Changes to a minibinder against Staphylococcus aureus Sle1

The target was the Peptidase C51 domain of N-acetylmuramoyl-L-alanine amidase Sle1 from Staphylococcus aureus.

Target sequence: ASATTTNRGYNTPVFSHQNLYTWGQCTYHVFNRRAEIGKGISTYWWNANNWDNAAAADGYTIDNRPTVGSIAQTDVGYYGHVMFVERVNNDGSILVSEMNYSAAPGILTYRTVPAYQVNNYRYIH

Starting binder sequence: QKLLKPKKKIENYKEIEVYLDEKTSVSDMVETIEDIKELNPGAKVTMRVEKDNMSKKEREEIRRKVKEIGAKFLRMEKKKNYWEIEVEL

Predicted structure:
């Protein structure tokens, strides 16, 4: 049975797929990190710029408000970009983890996104 | 706010990069390193902090607190637009 929280009860379907995203890419990292916290996502969402639409089609709640464990997604860049929200700070900034943004593929990076940029992303819950 | 602990760790990383903005306190820097250590023991972390200046007191505090959490302080260097800090978890 599904559980409802006082936090609007985000809809978070859970998948148990093998990771078919390309090793070292942003999608690969976020898939693994979601699986690690028990919130596995589909391995069939294609490029990062498709993740918001694909997640919506799979029934995920998507908005502009970060939560810990959510996926920050943008269409900016040739294939788009996705990141895992590791922490939401009191000043409105967030700490994300990602791959293939500033460092080479496969290098895990943690990065602060300043508060004024947080609304540039959609968040898949 | 601590980083989410995995229910099942999938990968162990040996090299990790951290980018923190100018507002990050010494306490927050060290707390971030500590949280990463729990998830990625033994990794080498290169942390880059967008600060124009860090006082001698702040720099000494970083070295001390890194040691207190059980990590190894390797180096700290001022770059053009940030400070670079290397730690072995």
């Amino acid at each position: 049975a599904s559980a409802t929280t006082t936090n609007r009860g985000y809809n978070t379907p859970v998948f148990s797929h093998q990771n078919l995203y390309t090793w070292g890419q942003c999608t690969y990292h976020v898939f693994n990190r979601r699986a690690e916290i028990g919130k596995g996502i589909s391995t069939y969402w294609w490029n990062a710029n498709n993740w918001d639409n694909a997640a919506a089609a799979d029934g995920y709640t998507i908005d502009n408000r970060p939560t810990v464990g959510s996926i920050a997604q943008t269409d900016v860049g040739y294939y788009g970009h996705v990141m895992f929200v590791e922490r939401v700070n009191n000043d409105g900034s967030i700490l994300v983890s990602e791959m293939n943004y500033s460092a080479a593929p496969g290098i895990l990076t943690y990065r602060t996104v300043p508060a004024y940029q947080v609304n540039n992303y959609r968040y898949i819950h | 706010q601590k980083l989410l602990k995995p229910k099942k760790k999938i990968e162990n990383y040996k090299e990790i990069e951290v980018y923190l903005d100018e507002k990050t306190s010494v306490s927050d820097m060290v707390e971030t390193i500590e949280d990463i250590k729990e998830l990625n023991p033994g990794a080498k972390v290169t942390m880059r902090v967008e600060k124009d200046n860090m006082s001698k007191k702040e720099r000494e505090e970083i070295r001390r607190k890194v040691k207190e959490i059980g990590a190894k302080f390797l180096r700290m260097e001022k770059k053009k637009n940030y400070w670079e800090i290397e730690v072995e978890l």

All structures and binding effects here were computed rather than measured, and the predictions may be mistaken.

Design 1 made the change T32->W in the binder's first helix, and predicted affinity rose. The threonine had hydrogen-bonded to target R87, whereas the tryptophan lay against L95 and Y110 on the target's strands. Covering this hydrophobic patch with a broad ring was probably worth more than the polar contact. Elsewhere, binder L4, I10 and E11 gained contacts with target F84, A35 and W23, respectively, while binder Y19 and D21 let go of target T112. This design replaced the starting binder as the reference.

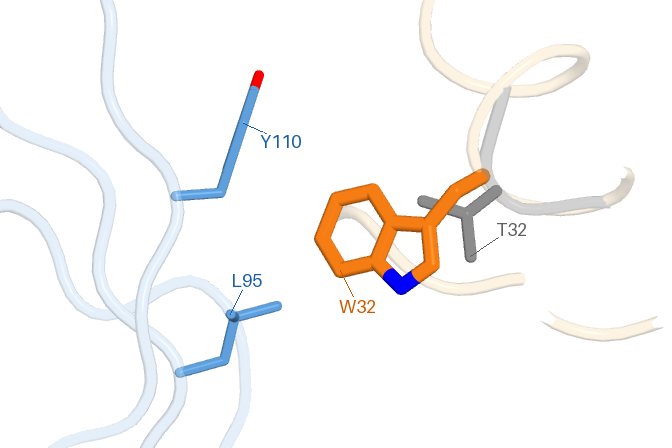
T32->W beside target L95 and Y110, with the old binder overlaid on the new pose, the old side chain gray, the new one orange and target residues blue. In every panel, a dashed line is a polar contact in that particular model; the text follows the consensus of the predictions, so the two can differ.

Design 2 combined the loop changes Q1->N, I10->Y and K23->N, and scored far below the reference. Binder I10 had rested against N32, A35 and E36 on a target helix. Tyrosine kept the latter two and the backbone hydrogen bond to E36, but lost N32. Binder N1 only grazed target R87, and binder position 23 had no lasting contact before or after. Nearby, binder E11 and Y13 lost hydrogen bonds to target N32 and H29. The larger ring may have displaced the loop, although it was not tested alone.

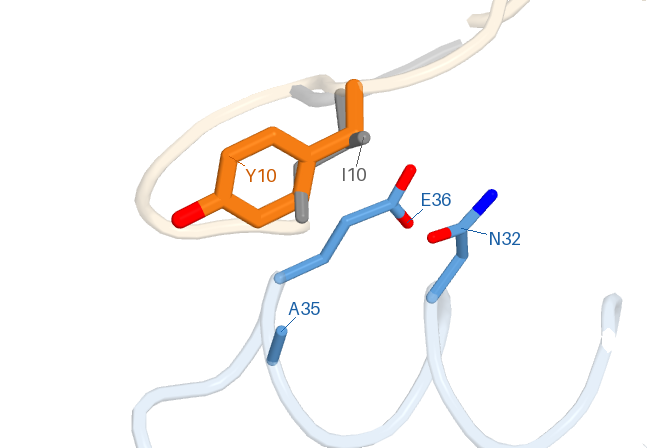
I10->Y with target N32, A35 and E36.

Design 3 tried E17->Y in the binder's first strand, and predicted affinity stayed about the same. Both residues made backbone hydrogen bonds with target L108 and Y110 and touched target I107. The contact with target T109 disappeared, as did the bond from binder E11 to target W23. Strand pairing uses main-chain atoms, which may explain why a very different side chain was tolerated. The change was not kept.

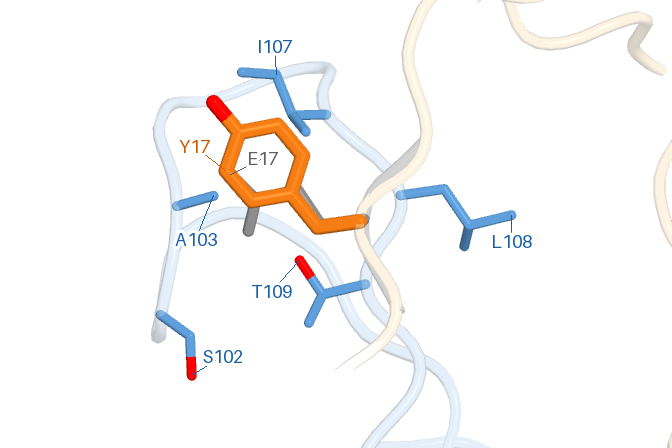
E17->Y near target I107, L108 and T109.

Design 4 carried I16->F and was predicted to bind far more weakly. The isoleucine, in the binder's first strand, had fitted against target L108 and Y110. With phenylalanine the binder could not be placed reliably, so its new contacts were unknown. Since both side chains are hydrophobic, the likely problem was shape, with a rigid ring failing to fit where a compact branched group had sat.

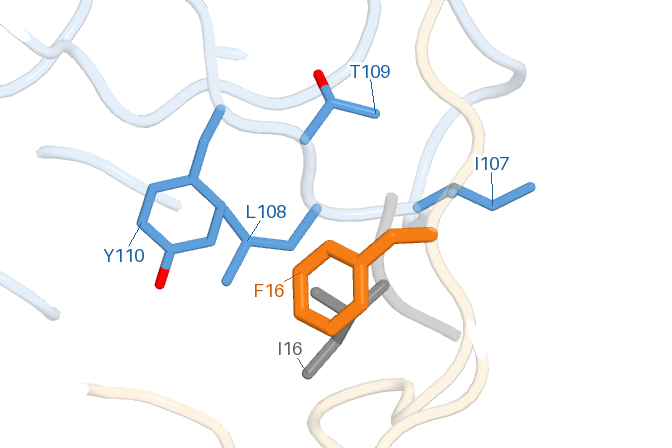
I16->F alongside target residues I107 through Y110.

Design 5 introduced N81->G and scored level with the reference. This binder loop position had no persistent contact with the target as either asparagine or glycine. Removing a side chain and freeing the backbone there apparently mattered little to the interface, and N81 was retained.

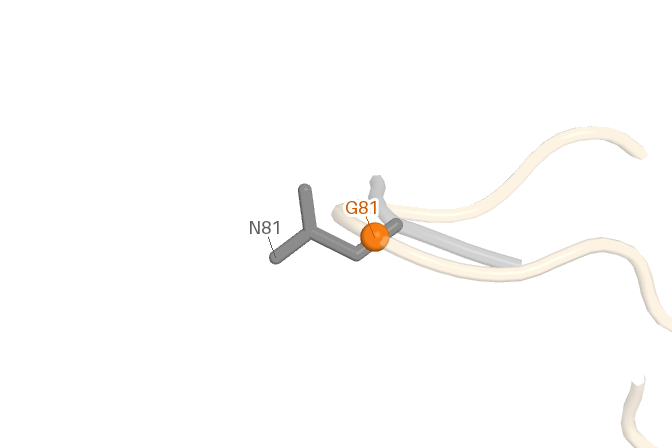
N81->G, with no target residue near enough to be drawn.

Design 6 brought together K2->Q, L3->V and V18->Y, and the modelled interaction became much weaker. In the binder's N-terminal loop, the K2 backbone had bonded to target R87, and L3 had leaned on target E86 and Y110. Binder V18 had also met target Y110, from the first strand. No dependable arrangement of the new complex emerged. Shortening one side chain and enlarging another could have spoiled the fit around that target ring, but their effects could not be separated.

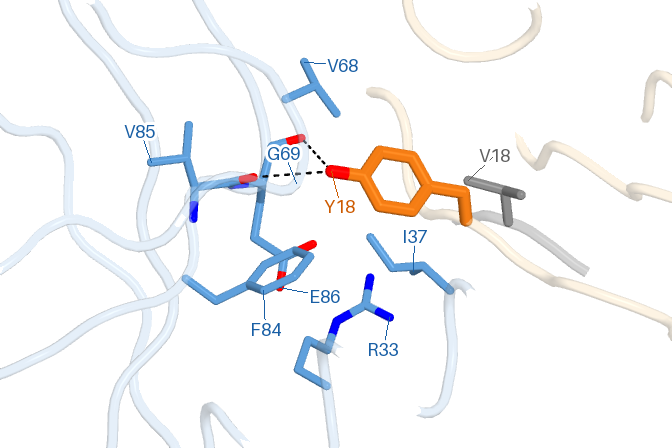
V18->Y with target R33, I37, V68 and F84, the old binder superimposed on the new pose.

Design 7 made the change W32->F, and predicted affinity fell. Phenylalanine still reached target L95 and Y110 from the binder's helix. Binder Y19 regained its backbone bond with target T112, and binder K23 formed a salt bridge with target D91, but binder I10 lost target A35 and binder E11 lost its bonds to target W23 and N32. The smaller ring probably covered the hydrophobic patch less fully, so that being aromatic was not enough to match tryptophan. W32 stayed in the binder.

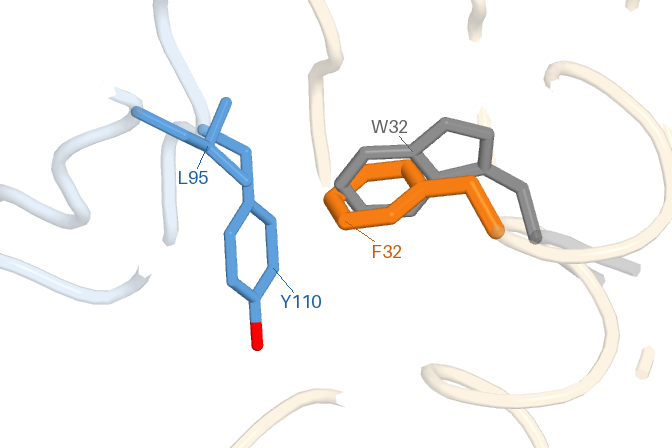
W32->F next to target L95 and Y110.

Design 8 tested E17->N and was predicted to bind more tightly. Asparagine preserved the backbone pairing with target L108 and Y110 and the contact with target T109, while giving up target I107. The side chain was shorter and no longer charged, but no new contact accounted for the gain. This design became the reference, carrying N17 and W32.

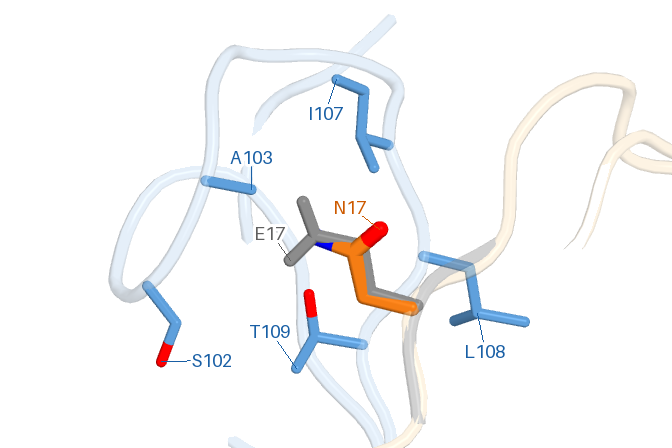
E17->N among target S102, A103, I107, L108 and T109.

Design 9 combined I10->S, E11->S and W32->T, and predicted affinity fell sharply. Binder S10 only brushed target E36, where isoleucine had covered target N32, A35 and E36. Binder position 11 exchanged hydrogen bonds with target W23, Y28 and N32 for bonds to target E36. Binder T32 returned to target R87, leaving L95 and Y110. This undid the favorable change of design 1 and removed nonpolar surface from the loop as well. Both probably contributed, in unknown proportions.

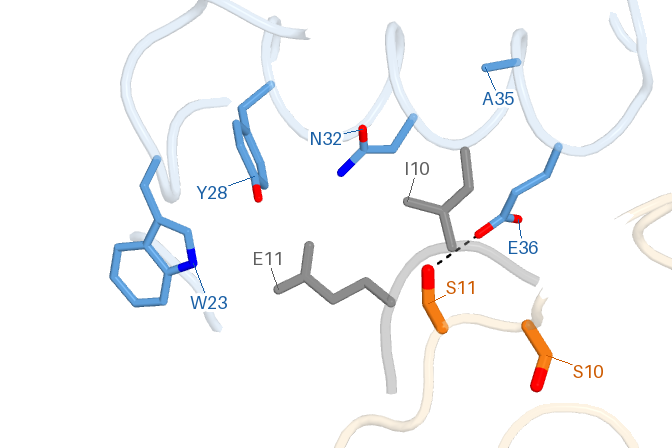
I10->S and E11->S with target W23, Y28, N32, A35 and E36.

Design 10 carried the loop changes K8->A, E11->A and T24->S, and the modelled interaction was essentially unchanged. Binder A8 kept the main-chain bond with target E36, which needs no lysine side chain, and binder position 24 remained without a stable partner. Binder A11 lost the glutamate's bonds to target W23, Y28 and N32, but bonded to target E36 through its backbone. Those polar contacts may have been worth little, since water competes for such groups, or gains such as a bond from binder Y19 to target S102 offset them. The reference stayed as it was.

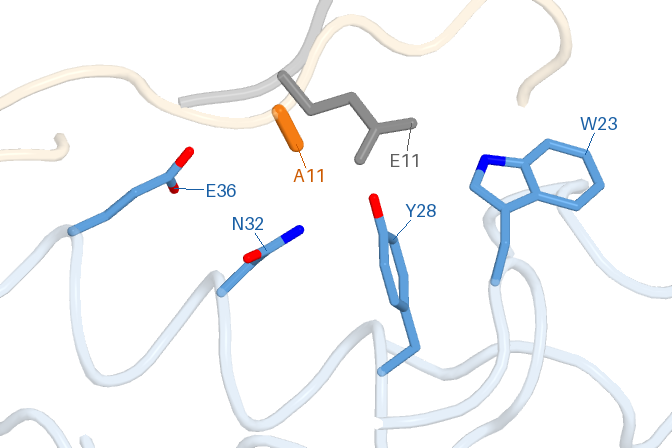
E11->A near target W23, Y28, N32 and E36.

Design 11 tried Y19->F in the binder's first strand, and predicted affinity held steady. The ring still lay against target T109 and R111, now also touched target S102, and its backbone remained paired with target Y110. The tyrosine hydroxyl therefore seemed dispensable as long as the ring kept its size. The reference retained Y19.

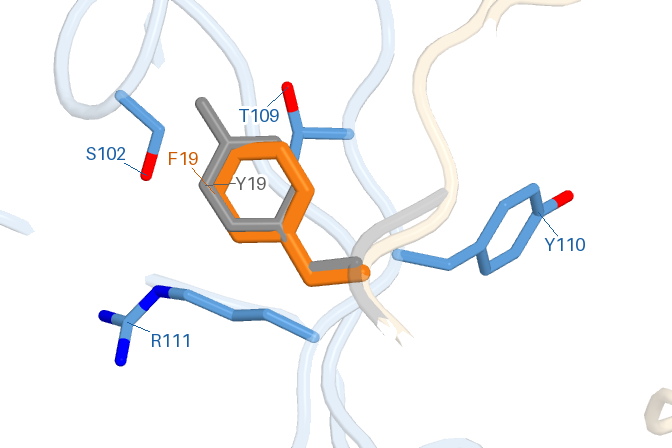
Y19->F beside target S102, T109, Y110 and R111.

Design 12 introduced E15->Y, I16->Q and I36->D, and scored far below the reference. In the binder's strand, E15 had touched target I107 and paired with the backbone of target L108, while I16 had sat against target L108 and Y110. Binder I36, in the helix, had only skimmed target Y110. The new complex was too uncertain for contacts to be assigned. Placing an amide and a charge beside a hydrophobic surface was a plausible cause, because such groups are costly to strip of water, but no single change was isolated.

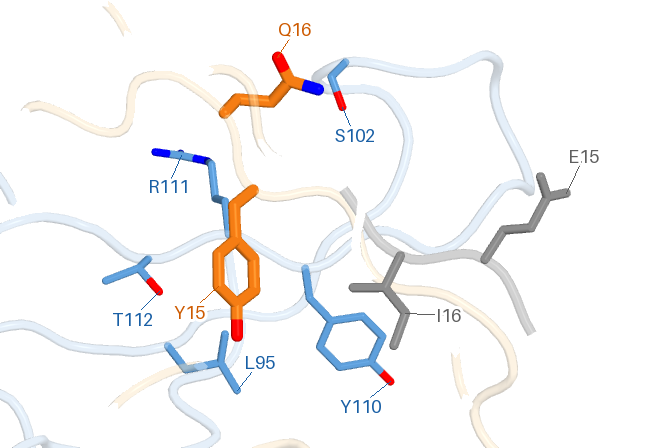
E15->Y and I16->Q with target L95, S102, Y110, R111 and T112, the old binder overlaid on the new pose.

Design 13 combined L3->I, E15->Y and N17->E, and the modelled interaction became slightly stronger. Binder I3 kept target Y110 but lost target E86. Binder Y15 met target I107 and paired with target L108 as glutamate had, perhaps offering the isoleucine a better nonpolar face. Binder E17 kept its backbone bonds and shifted from target T109 to I107, and binder Y19 picked up target S102. The small gain belonged to the set as a whole, which included a reversal of design 8. All three changes went into the new reference.

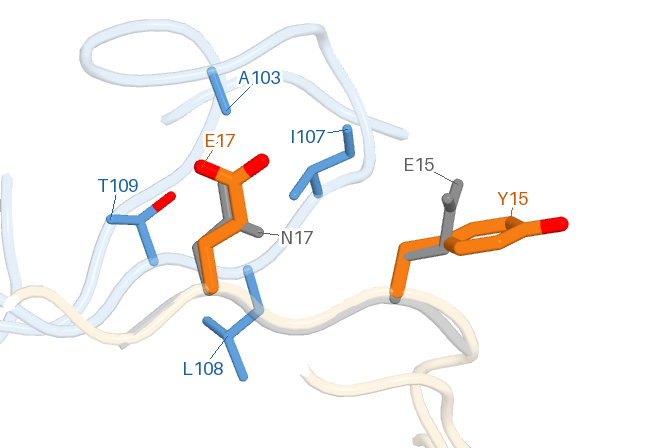
N17->E and E15->Y alongside target A103, I107, L108 and T109.

Design 14 made the change Y15->L and was predicted to bind slightly more weakly. Leucine preserved both the contact with target I107 and the backbone bond with target L108. Elsewhere, binder K2 lost its bond to target R87 and brought its positive charge close to that arginine, binder Y19 lost target S102, and binder I36 gained target Y110. The ring may have covered target I107 a little better, though these other shifts could also explain so small a difference. Y15 was kept.

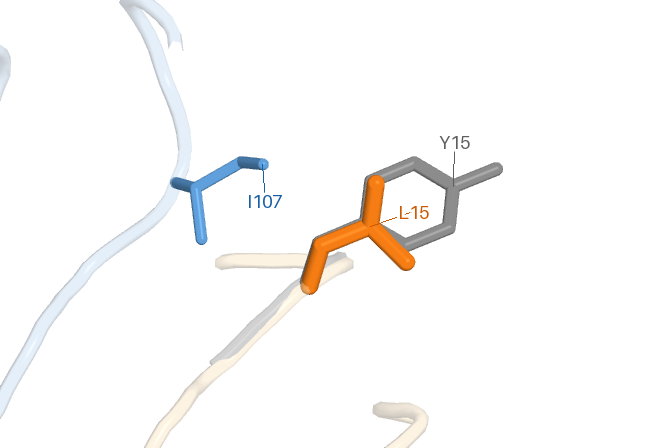
Y15->L next to target I107.

Design 15 tested Y19->W, and predicted affinity fell steeply. The tyrosine had nestled against target S102, T109 and R111 while its backbone paired with target Y110. With tryptophan, the binder had no trustworthy placement. Given that phenylalanine had been tolerated, the larger double ring was a likelier cause than the missing hydroxyl.

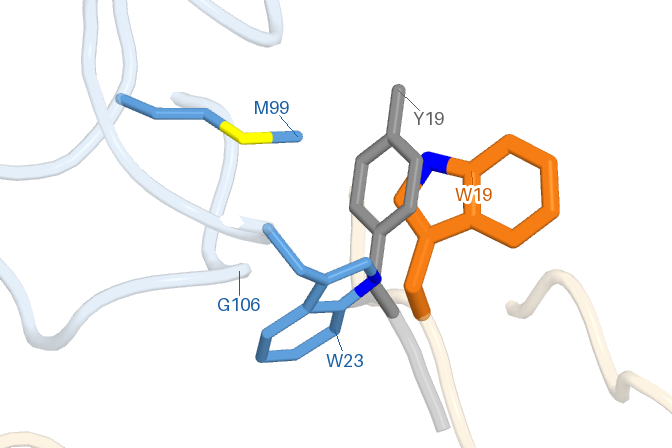
Y19->W with target W23, M99 and G106, the old binder superimposed on the new pose.

Design 16 brought together I3->H, I10->H and E11->F, and was predicted to bind much more weakly. Binder I3 had touched target Y110, binder I10 had lain along target N32, A35 and E36, and binder E11 had bonded to target W23, Y28 and N32. The altered binder's position was unresolved. Polar histidine rings may have been poor substitutes for the isoleucines, and phenylalanine could not make the glutamate's side-chain bonds, but the share of each change remained unknown.

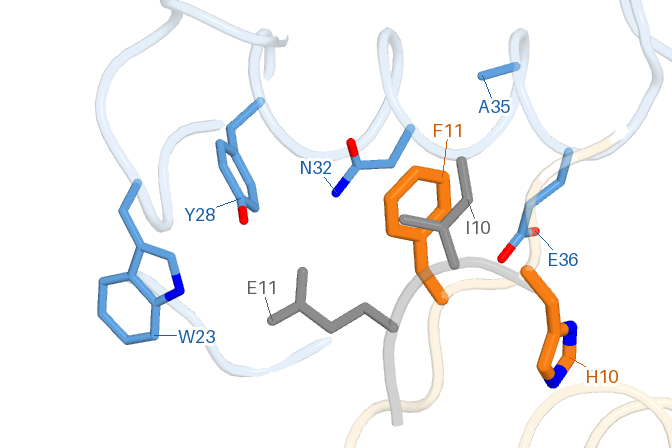
E11->F and I10->H near target W23, Y28, N32, A35 and E36.

Design 17 carried L4->Y in the N-terminal loop, and the modelled interaction became far weaker. Tyrosine kept the leucine's backbone bonds to target R33 and E86 and its contacts with target I37, V68 and F84, and also pressed against E86. Farther along, however, binder K7 and K8 lost their backbone bonds with target E36, and K7 left target I37. New contacts from binder Q1 and a salt bridge from binder K9 to target E36 did not compensate. The longer side chain probably pushed the following loop out of position.

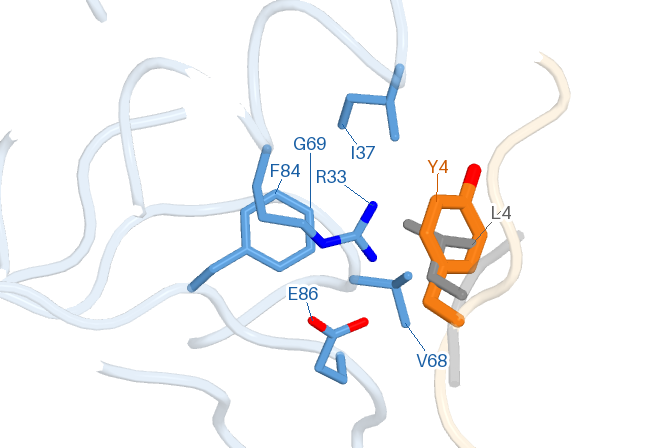
L4->Y among target R33, I37, V68, G69, F84 and E86.

The best design overall was design 13. It differed from the start by L3->I, E15->Y and T32->W, with position 17 back at glutamate. It was predicted to bind far more tightly than the starting binder, and its interface was modelled with confidence.

Final binder sequence: QKILKPKKKIENYKYIEVYLDEKTSVSDMVEWIEDIKELNPGAKVTMRVEKDNMSKKEREEIRRKVKEIGAKFLRMEKKKNYWEIEVEL

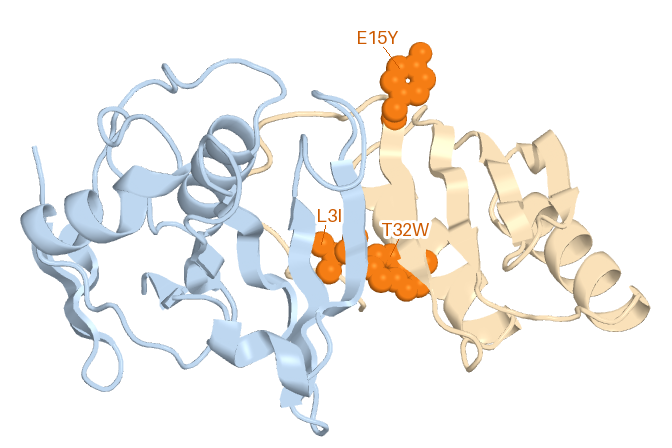
The whole final complex, with the target pale blue, the binder pale orange and side chains that differ from the start as orange spheres.

The predictions favored a binder whose strand at positions 15 to 19 paired with the backbone of target L108 and Y110, with hydrophobic side chains gathered around Y110. Binder I3, I16, V18 and W32 formed that cluster. Tryptophan did better than threonine or phenylalanine at binder position 32, whereas position 16 favored compact isoleucine. Binder position 19 accepted tyrosine or phenylalanine, and position 15 slightly preferred tyrosine to leucine. Binder position 17 tolerated varied side chains, with asparagine best among the single changes.

The favored binders also laid their N-terminal loop along the target helix bearing E36, with binder L4 against target I37, V68 and F84, backbone bonds from binder positions 7 and 8, and isoleucine at binder position 10, although that residue was only changed in combinations. The side chains of binder K8 and E11 seemed less important. The predictions argued most clearly against added bulk at binder positions 4, 16 and 19 and, on the less direct evidence of combined changes, against replacing the binder's interface isoleucines with polar residues.